Changes to a nanobody modelled against Enterocin A immunity protein

The surface covered by the binder is a largely helical face of the Enterocin A immunity protein from Streptococcus, where nonpolar side chains lie among charged and polar ones. All structures here are computed, and each outcome reflects how a predicted interface is rated, with nothing measured experimentally.

Target sequence, possibly a single domain: MSALKWFSGGKNRKKEAVRILDLLIASHAQGYNQSQHFIKVLHQYQDELQSNGTSVPLIISRINVELASVLKEGKITVTPQESDYLKQLRAVSNIRYGY

Starting nanobody sequence: QVQLQESGGGLVQAGGSLRLSCAASGTISSILLTGWYRQAPGKERELVAGILRSGLLVYADSVKGRFTISRDNAKNTVYLQMNSLKPEDTAVYYCAVLGIDSDSGDTIRFYWGQGTQVTVSS

This is the structural model for those sequences.
Amino acid sequence: MSALKWFSGGKNRKKEAVRILDLLIASHAQGYNQSQHFIKVLHQYQDELQSNGTSVPLIISRINVELASVLKEGKITVTPQESDYLKQLRAVSNIRYGY
Amino acid sequence: QVQLQESGGGLVQAGGSLRLSCAASGTISSILLTGWYRQAPGKERELVAGILRSGLLVYADSVKGRFTISRDNAKNTVYLQMNSLKPEDTAVYYCAVLGIDSDSGDTIRFYWGQGTQVTVSS
């Protein structure tokens, strides 16, 4: 019988958010319409998540709001893959009931 | 500035293996991605395998299960182990670093090696 897997909701959220931010960076850096500002914001939030200075759910909520603003103000067109990553990032902030 | 030196390319029969190496030198403020891209004739350059800042490994769907990227931080070297090679893997393979250079006004740049030819005969 294999051991039951245990995880902390906060640590899993942080790891998932950092992973999604990495995927966005890698995808956006390959595009013709690369935005220096968008990539820098993604990188800054990775640093904030890893600093353990603020509640992870609060940081992720701010990420989702700020990224939407950055994309709109910069008139940045995201690829379908990037749109899916952004959807996944929103899903991380919406995890409820201990999952 | 970052300098990248590739080695390990060549001609191999289908089903064979090659191991590419990329030694990095120079200075950079932050590395966002280190990895391998390839460009076949008439096609755009595509990411083959990468190591992201978090340690996440990413692979093109066409190489998953056959290629393995790894890194030796002590030697500043990244490797691509390519197994079960197919003729469609024929391309010039480029080592690449995506980084932020604070000394250049926080510019995000790709640094590229000169490329190494991989040719897989059927």

Numbering is sequential along each chain and follows no antibody scheme. Every change is in the binder and is made to the running best, initially the starting design. In that design, CDR1 and CDR2 reach target D22, L23, A26, H43 and D47, while CDR3 meets target A29, Q36, I39, K40 and H43.

Round 1 makes four CDR3 changes, D101N, D106S, T107I and I108V, and the modelled interface improves. V108 keeps the isoleucine's backbone hydrogen bond to target Q36 and its packing against Q36 and I39, and adds K40. Position 106 retains its backbone hydrogen bond to target K40, 107 still grazes Q36, and 101 makes no steady contact. Elsewhere, binder S30 and R53 gain hydrogen bonds to target H43 and Q46, respectively. No single change can be credited, and all four enter the running best.

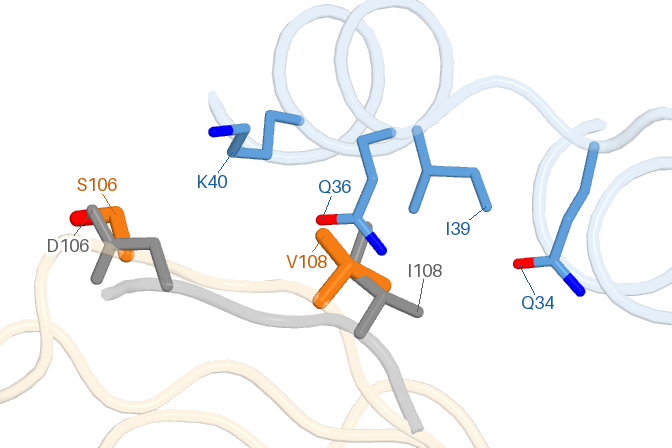
I108V and D106S near target Q36, I39 and K40, with old side chains gray, new ones orange and target residues blue. These views use one predicted model apiece and draw its polar contacts as dashes; only those that persist from model to model count as bonds in the text.

Round 2 tries S54N, I100V, G105D and S106V, with which the modelled interface deteriorates. In CDR2, S54 has hydrogen bonds to target D22, whereas the longer asparagine only brushes Q50. In CDR3, positions 100 and 106 keep their contacts, and 105 loses its faint touch on target K40. The pose shifts, and the lost bonds to D22 may contribute to the decline. The changes are dropped.

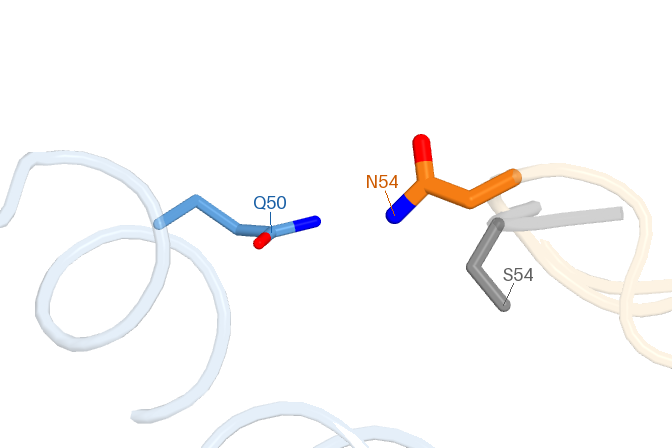
S54N near target Q50, with the old binder laid onto the new pose.

In round 3, L33M, L52V, L98D and V108S make the modelled interface deteriorate sharply. The original side chains form a nonpolar layer over target D22, L23, A26, A29 and I39. The variant cannot be placed reliably, so its contacts are unknown. Putting an aspartate against target A29 is a plausible cost, since burying a charge is unfavorable. None is kept.

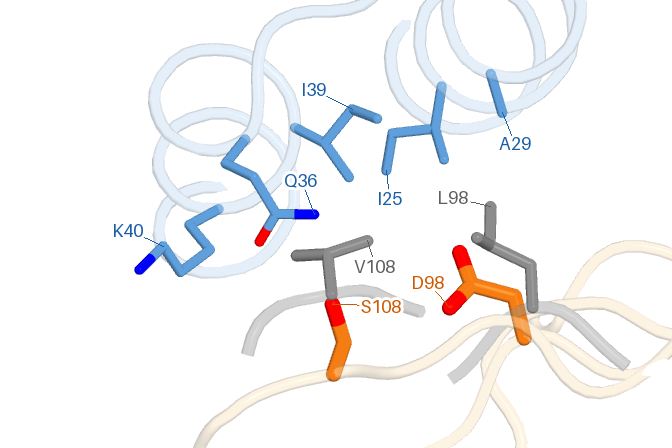
V108S and L98D laid onto the earlier pose, with target A29, Q36 and I39.

Round 4 combines R53L, L56Q, V108L and F110A, and the deterioration is again large, leaving no dependable pose. Leucine cannot reproduce the salt bridge from R53 in CDR2 to target D47, or its hydrogen bonds to H43 and Q46. The other changes disturb packing on target L23, I39 and A29, so the cause is unresolved. The running best stands.

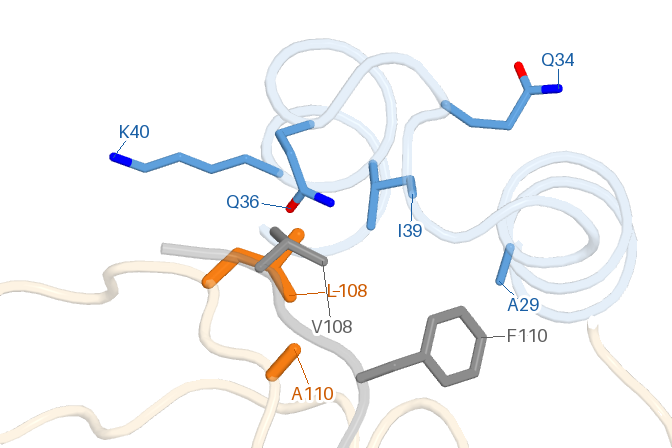
V108L and F110A with target A29, Q36, I39 and K40.

With R109Y and F110S in round 5, the modelled interface deteriorates. Neither residue at CDR3 position 109 touches the target steadily, but F110 rests on target A29 and the small serine loses that contact. Binder S106 and V108 also let go of target K40. Removing the ring is the likelier cause, and both changes are discarded.

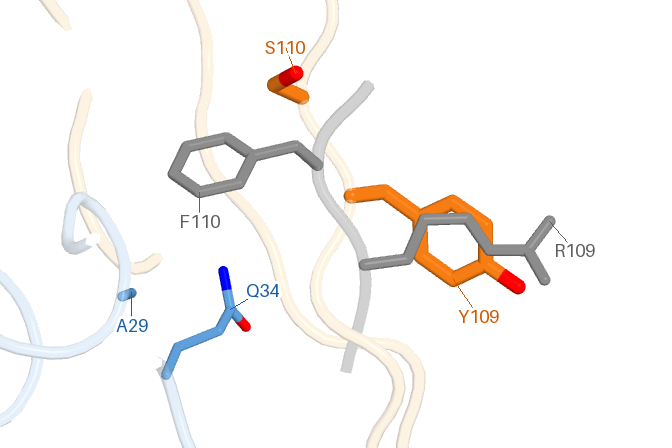
F110S and R109Y beside target A29 and Q34.

Round 6 pairs R53N with G105Q, and the modelled interface deteriorates greatly. The short, neutral asparagine only skims target D22, H43 and Q46, giving up the arginine's hydrogen bonds and its salt bridge to D47. Position 105 is marginal to target K40 before and after, which points toward the loss of arginine's reach and charge. Neither change is retained.

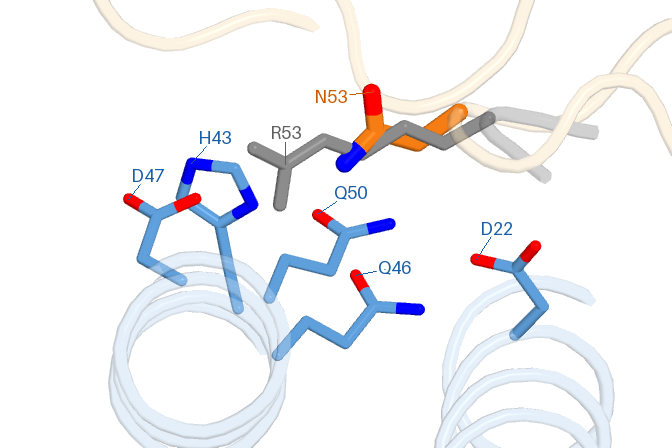
R53N among target D22, H43, Q46 and D47.

Round 7 makes the single CDR2 change L56I, and the modelled interface deteriorates. Leucine lies against target L23, while isoleucine, which branches closer to the backbone, lies against R19. Binder V58 takes over L23, but in CDR1, L32 loses target I25 and H43, and S30 loses its hydrogen bond to H43. In this setting, the altered shape seems to loosen CDR1. Leucine stays.

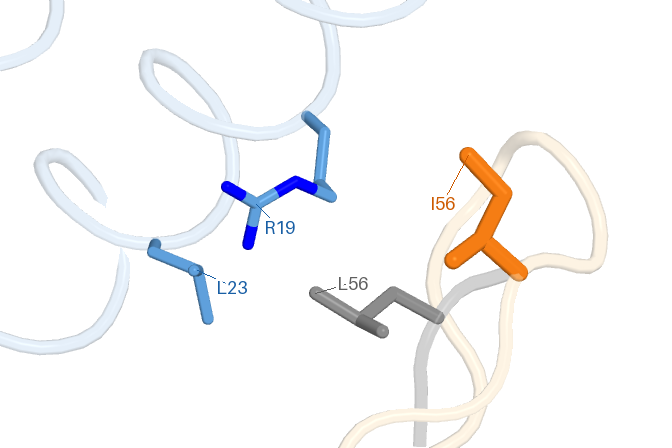
L56I with target R19 and L23.

L98M and I100R, both in CDR3, make up round 8. The modelled interface deteriorates severely, and no trustworthy pose emerges. L98 covers target A29 and I100 leans on H43. A flexible methionine and a long, charged arginine may suit these snug contacts poorly, though their effects cannot be separated. Both are dropped.

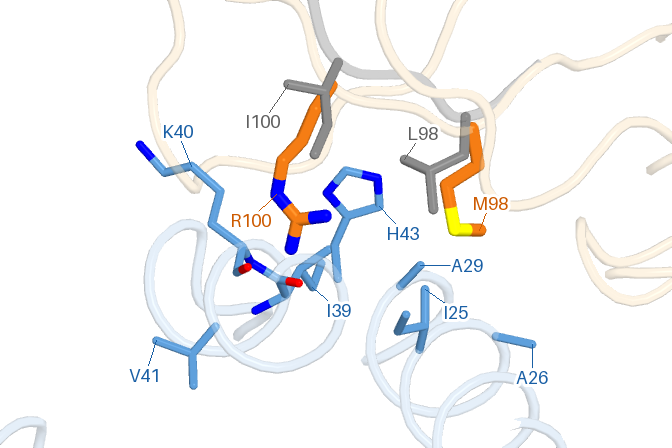
L98M and I100R laid onto the earlier pose, near target A29 and H43.

Round 9 introduces L32T and L98Y, and the modelled interface deteriorates heavily, again without a reliable placement. Threonine offers less nonpolar surface to target I25 and H43 than leucine does, while tyrosine needs more room over target A29. Either mismatch could be responsible. The running best is unchanged.

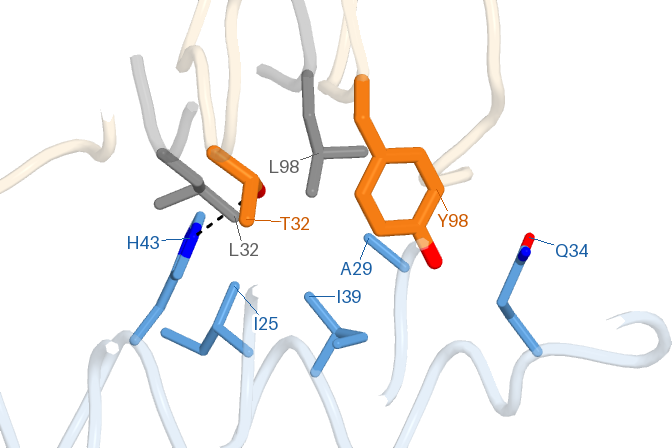
L32T and L98Y with target I25, A29 and H43.

For L33Y and I107F in round 10, the modelled interface shows a large deterioration. L33 in CDR1 fits against target A26, but tyrosine only grazes A26 and Q30. Position 107 stays peripheral to target Q36, and binder R53 and V108 lose packing on target H43 and Q36, respectively. The tyrosine ring may be too bulky to settle where leucine does. Neither change is kept.

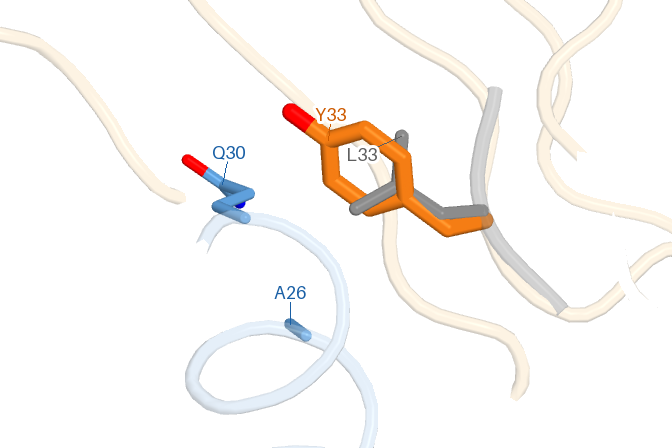
L33Y beside target A26 and Q30.

Round 11 applies L32V, L33F, I100T and G105N. The modelled interface deteriorates steeply, and the binder's position becomes uncertain. Both side chains packed against target H43, at 32 and 100, become smaller, and a ring again replaces the leucine over target A26. Poorer shape matching is a reasonable guess, and the variant is set aside.

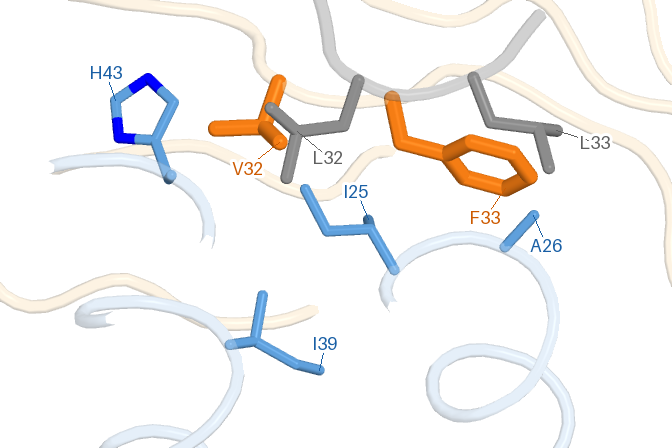
L32V and L33F with target I25, A26 and H43.

In round 12, S30T, L32N, R53Q and I107T cause the modelled interface to deteriorate. N32 exchanges packing on target I25 and H43 for hydrogen bonds to D22, H43 and Q46. Q53 bonds to target D22 and Q46 but lacks the salt bridge to D47. T30 packs against target H43 in place of a hydrogen bond, and 107 remains marginal. The new polar bonds apparently do not repay the lost packing and charge pairing, and the changes are dropped.

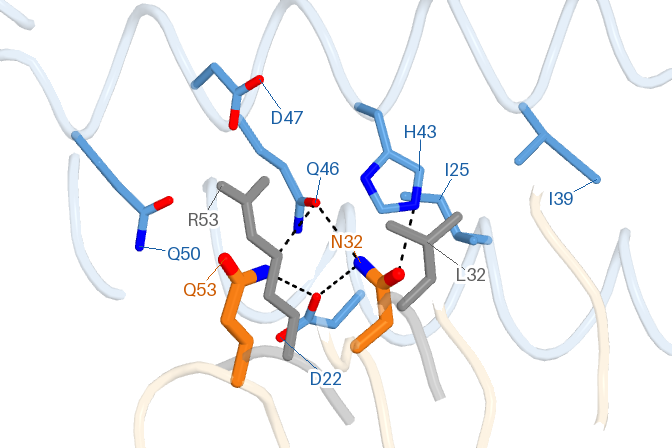
R53Q and L32N near target D22, H43, Q46 and D47.

Round 13 tests L52D alone, in CDR2, and the modelled interface improves. Leucine spans target D22, L23 and A26, whereas aspartate touches only D22, placing two negative charges close together. That local contact does not explain the gain. The pose shifts, however: binder L56 reaches target V18, V58 reaches R19, and framework R45 forms a backbone hydrogen bond to Q30, while CDR1 gives up some contacts. The benefit may come from this new seating. D52 joins the running best.

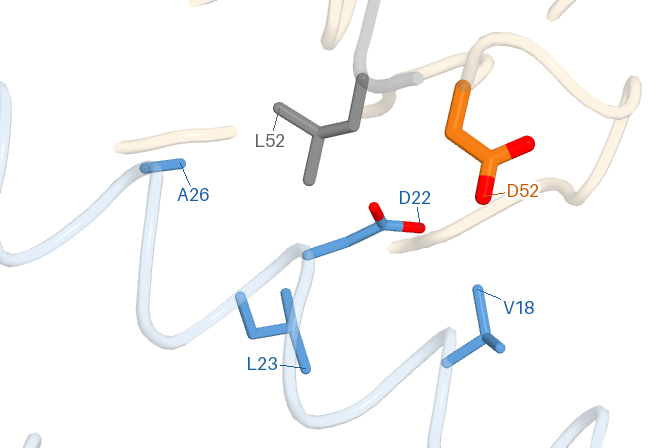
L52D with target V18, D22, L23 and A26.

Round 14 makes only F110K, and the modelled interface deteriorates sharply, with no credible pose. In the shifted running best, this CDR3 ring covers target A26, A29 and Q30. Small alanines leave room for a broad nonpolar side chain and offer no partner for a lysine's charge, which probably accounts for the loss. Phenylalanine stays.

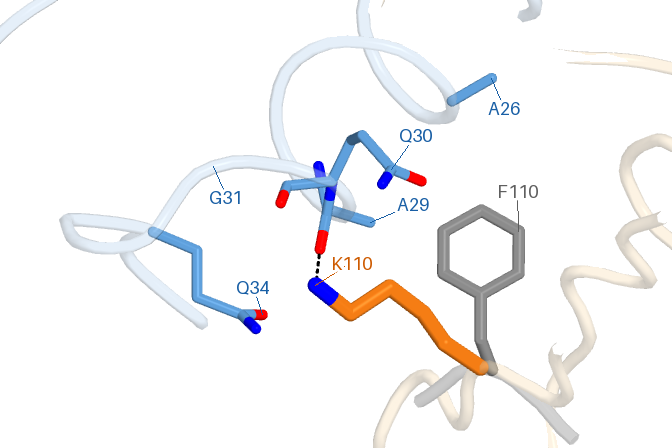
F110K near target A26, A29 and Q30.

R53S, L56W, V58I and S106P follow in round 15, where the deterioration of the modelled interface is large. S53 hydrogen-bonds to target D22, but the salt bridge to D47 is gone. W56 leaves target V18 and R19 to lie on K15 and E16, while I58 preserves valine's contacts with R19 and L23. P106, which has no backbone NH, loses the hydrogen bond to target K40. Any of these losses could matter, and nothing is carried forward.

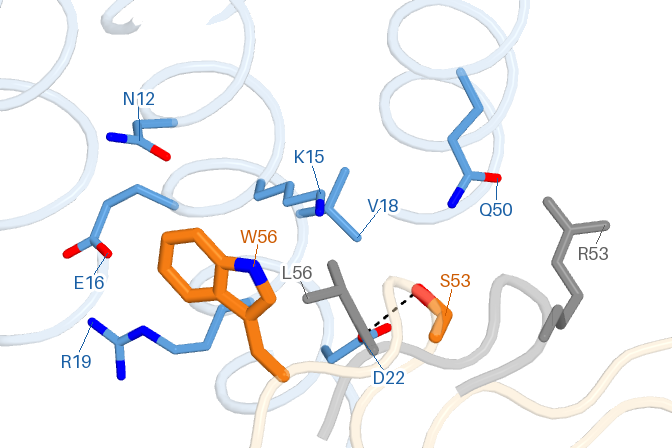
L56W and R53S with target K15, E16, V18, R19 and D22.

Round 16 is the single change D52N, and the modelled interface deteriorates greatly. Asparagine keeps the packing against target D22, removes the like-charge pairing and adds a hydrogen bond, and binder I107 gains contact with target Q36. All of this looks favorable, so the contacts leave the result unexplained. Aspartate is retained.

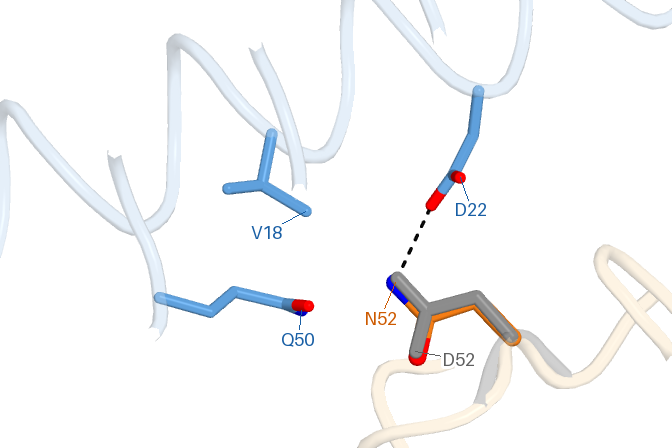
D52N near target V18, D22 and Q50.

Round 17 brings R53N, L56E, L98F and F110M. The modelled interface deteriorates severely, and no pose can be trusted. Together the changes remove the partner of target D47, put a charge where leucine packs on target K15, V18 and R19, and reshape both side chains over A29. Blame cannot be assigned, and the running best holds.

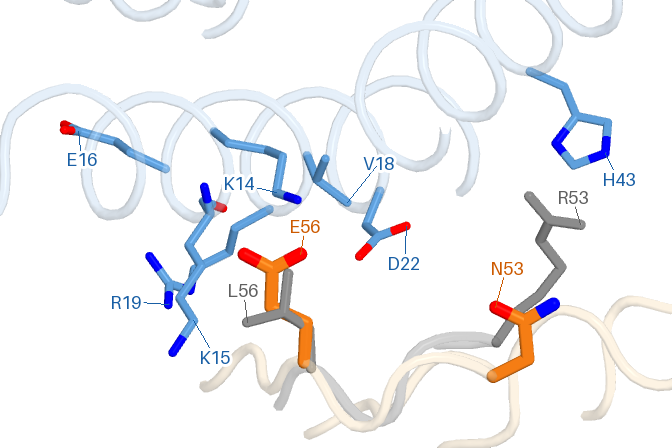
L56E and R53N laid onto the earlier pose, with target K15, V18, R19 and H43.

With L56I and I100F in round 18, the modelled interface improves. I56 packs against target K15, V18 and R19 as leucine does, and F100, like isoleucine, only brushes H43. Binder I107 gains packing on target Q36, and R53 loses packing on H43. These small differences do not clearly explain the gain. L56I alone is unfavorable in round 7, so the shifted pose or the accompanying phenylalanine may make the difference. Both changes are carried forward.

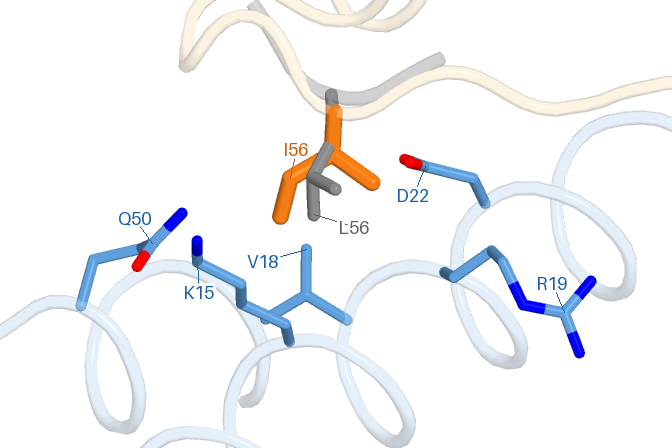
L56I with target K15, V18 and R19.

Round 19 combines L33R, S54N, V58P and F110I, and the modelled interface deteriorates heavily, without a dependable pose. By now L33 packs on target D22, S54 hydrogen-bonds to Q50, V58 lies on L23, and F110 covers A29 and Q30. Arginine could in principle pair with D22, but disturbing all these contacts at once probably outweighs any such benefit. The changes are discarded.

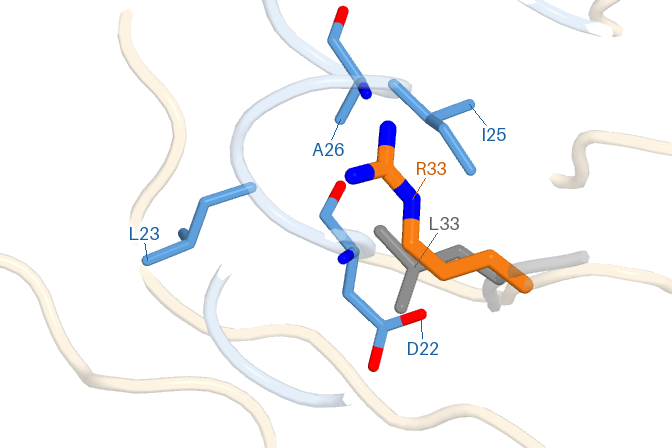
L33R laid onto the earlier pose, near target D22, L23, I25 and A26.

The overall best is the round 18 design, which carries L52D, L56I, I100F, D101N, D106S, T107I and I108V. Its modelled interface is confidently predicted and greatly improved over the start.

Final nanobody sequence: QVQLQESGGGLVQAGGSLRLSCAASGTISSILLTGWYRQAPGKERELVAGIDRSGILVYADSVKGRFTISRDNAKNTVYLQMNSLKPEDTAVYYCAVLGFNSDSGSIVRFYWGQGTQVTVSS

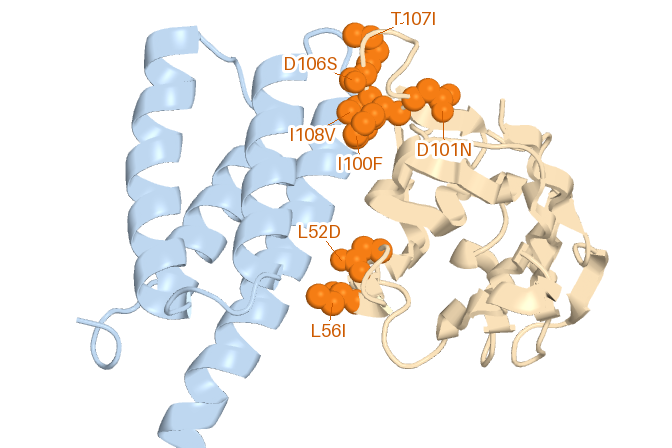
The whole final complex, with the target pale blue, the binder pale orange and side chains that differ from the start as orange spheres.

The predictions favor nonpolar cover of the target's helical face: binder L32 on target I25 and H43, L33 on D22, L98 on I25 and A29, and F110 on A29 and Q30. They also favor a long, positive side chain at binder 53, where arginine pairs with target D47 and hydrogen-bonds to H43. Every variant that replaces one of these five residues deteriorates, although only F110 is tested alone.

Around that core, the favored design has medium-sized aliphatic residues at binder 56 and 58, against target K15, V18, R19 and L23, and a small serine at 54 bonding to Q50. In CDR3, binder 106 and 108 make backbone hydrogen bonds to target K40 and Q36, and V108 packs on I39. At binder 52, aspartate is preferred to leucine and asparagine despite neighboring target D22, a computed preference that may not transfer to other poses. The predictions weigh against rings at binder 33 or 98, small or charged residues at 110, proline at 106, and exchanging established packing or the salt bridge for extra hydrogen bonds.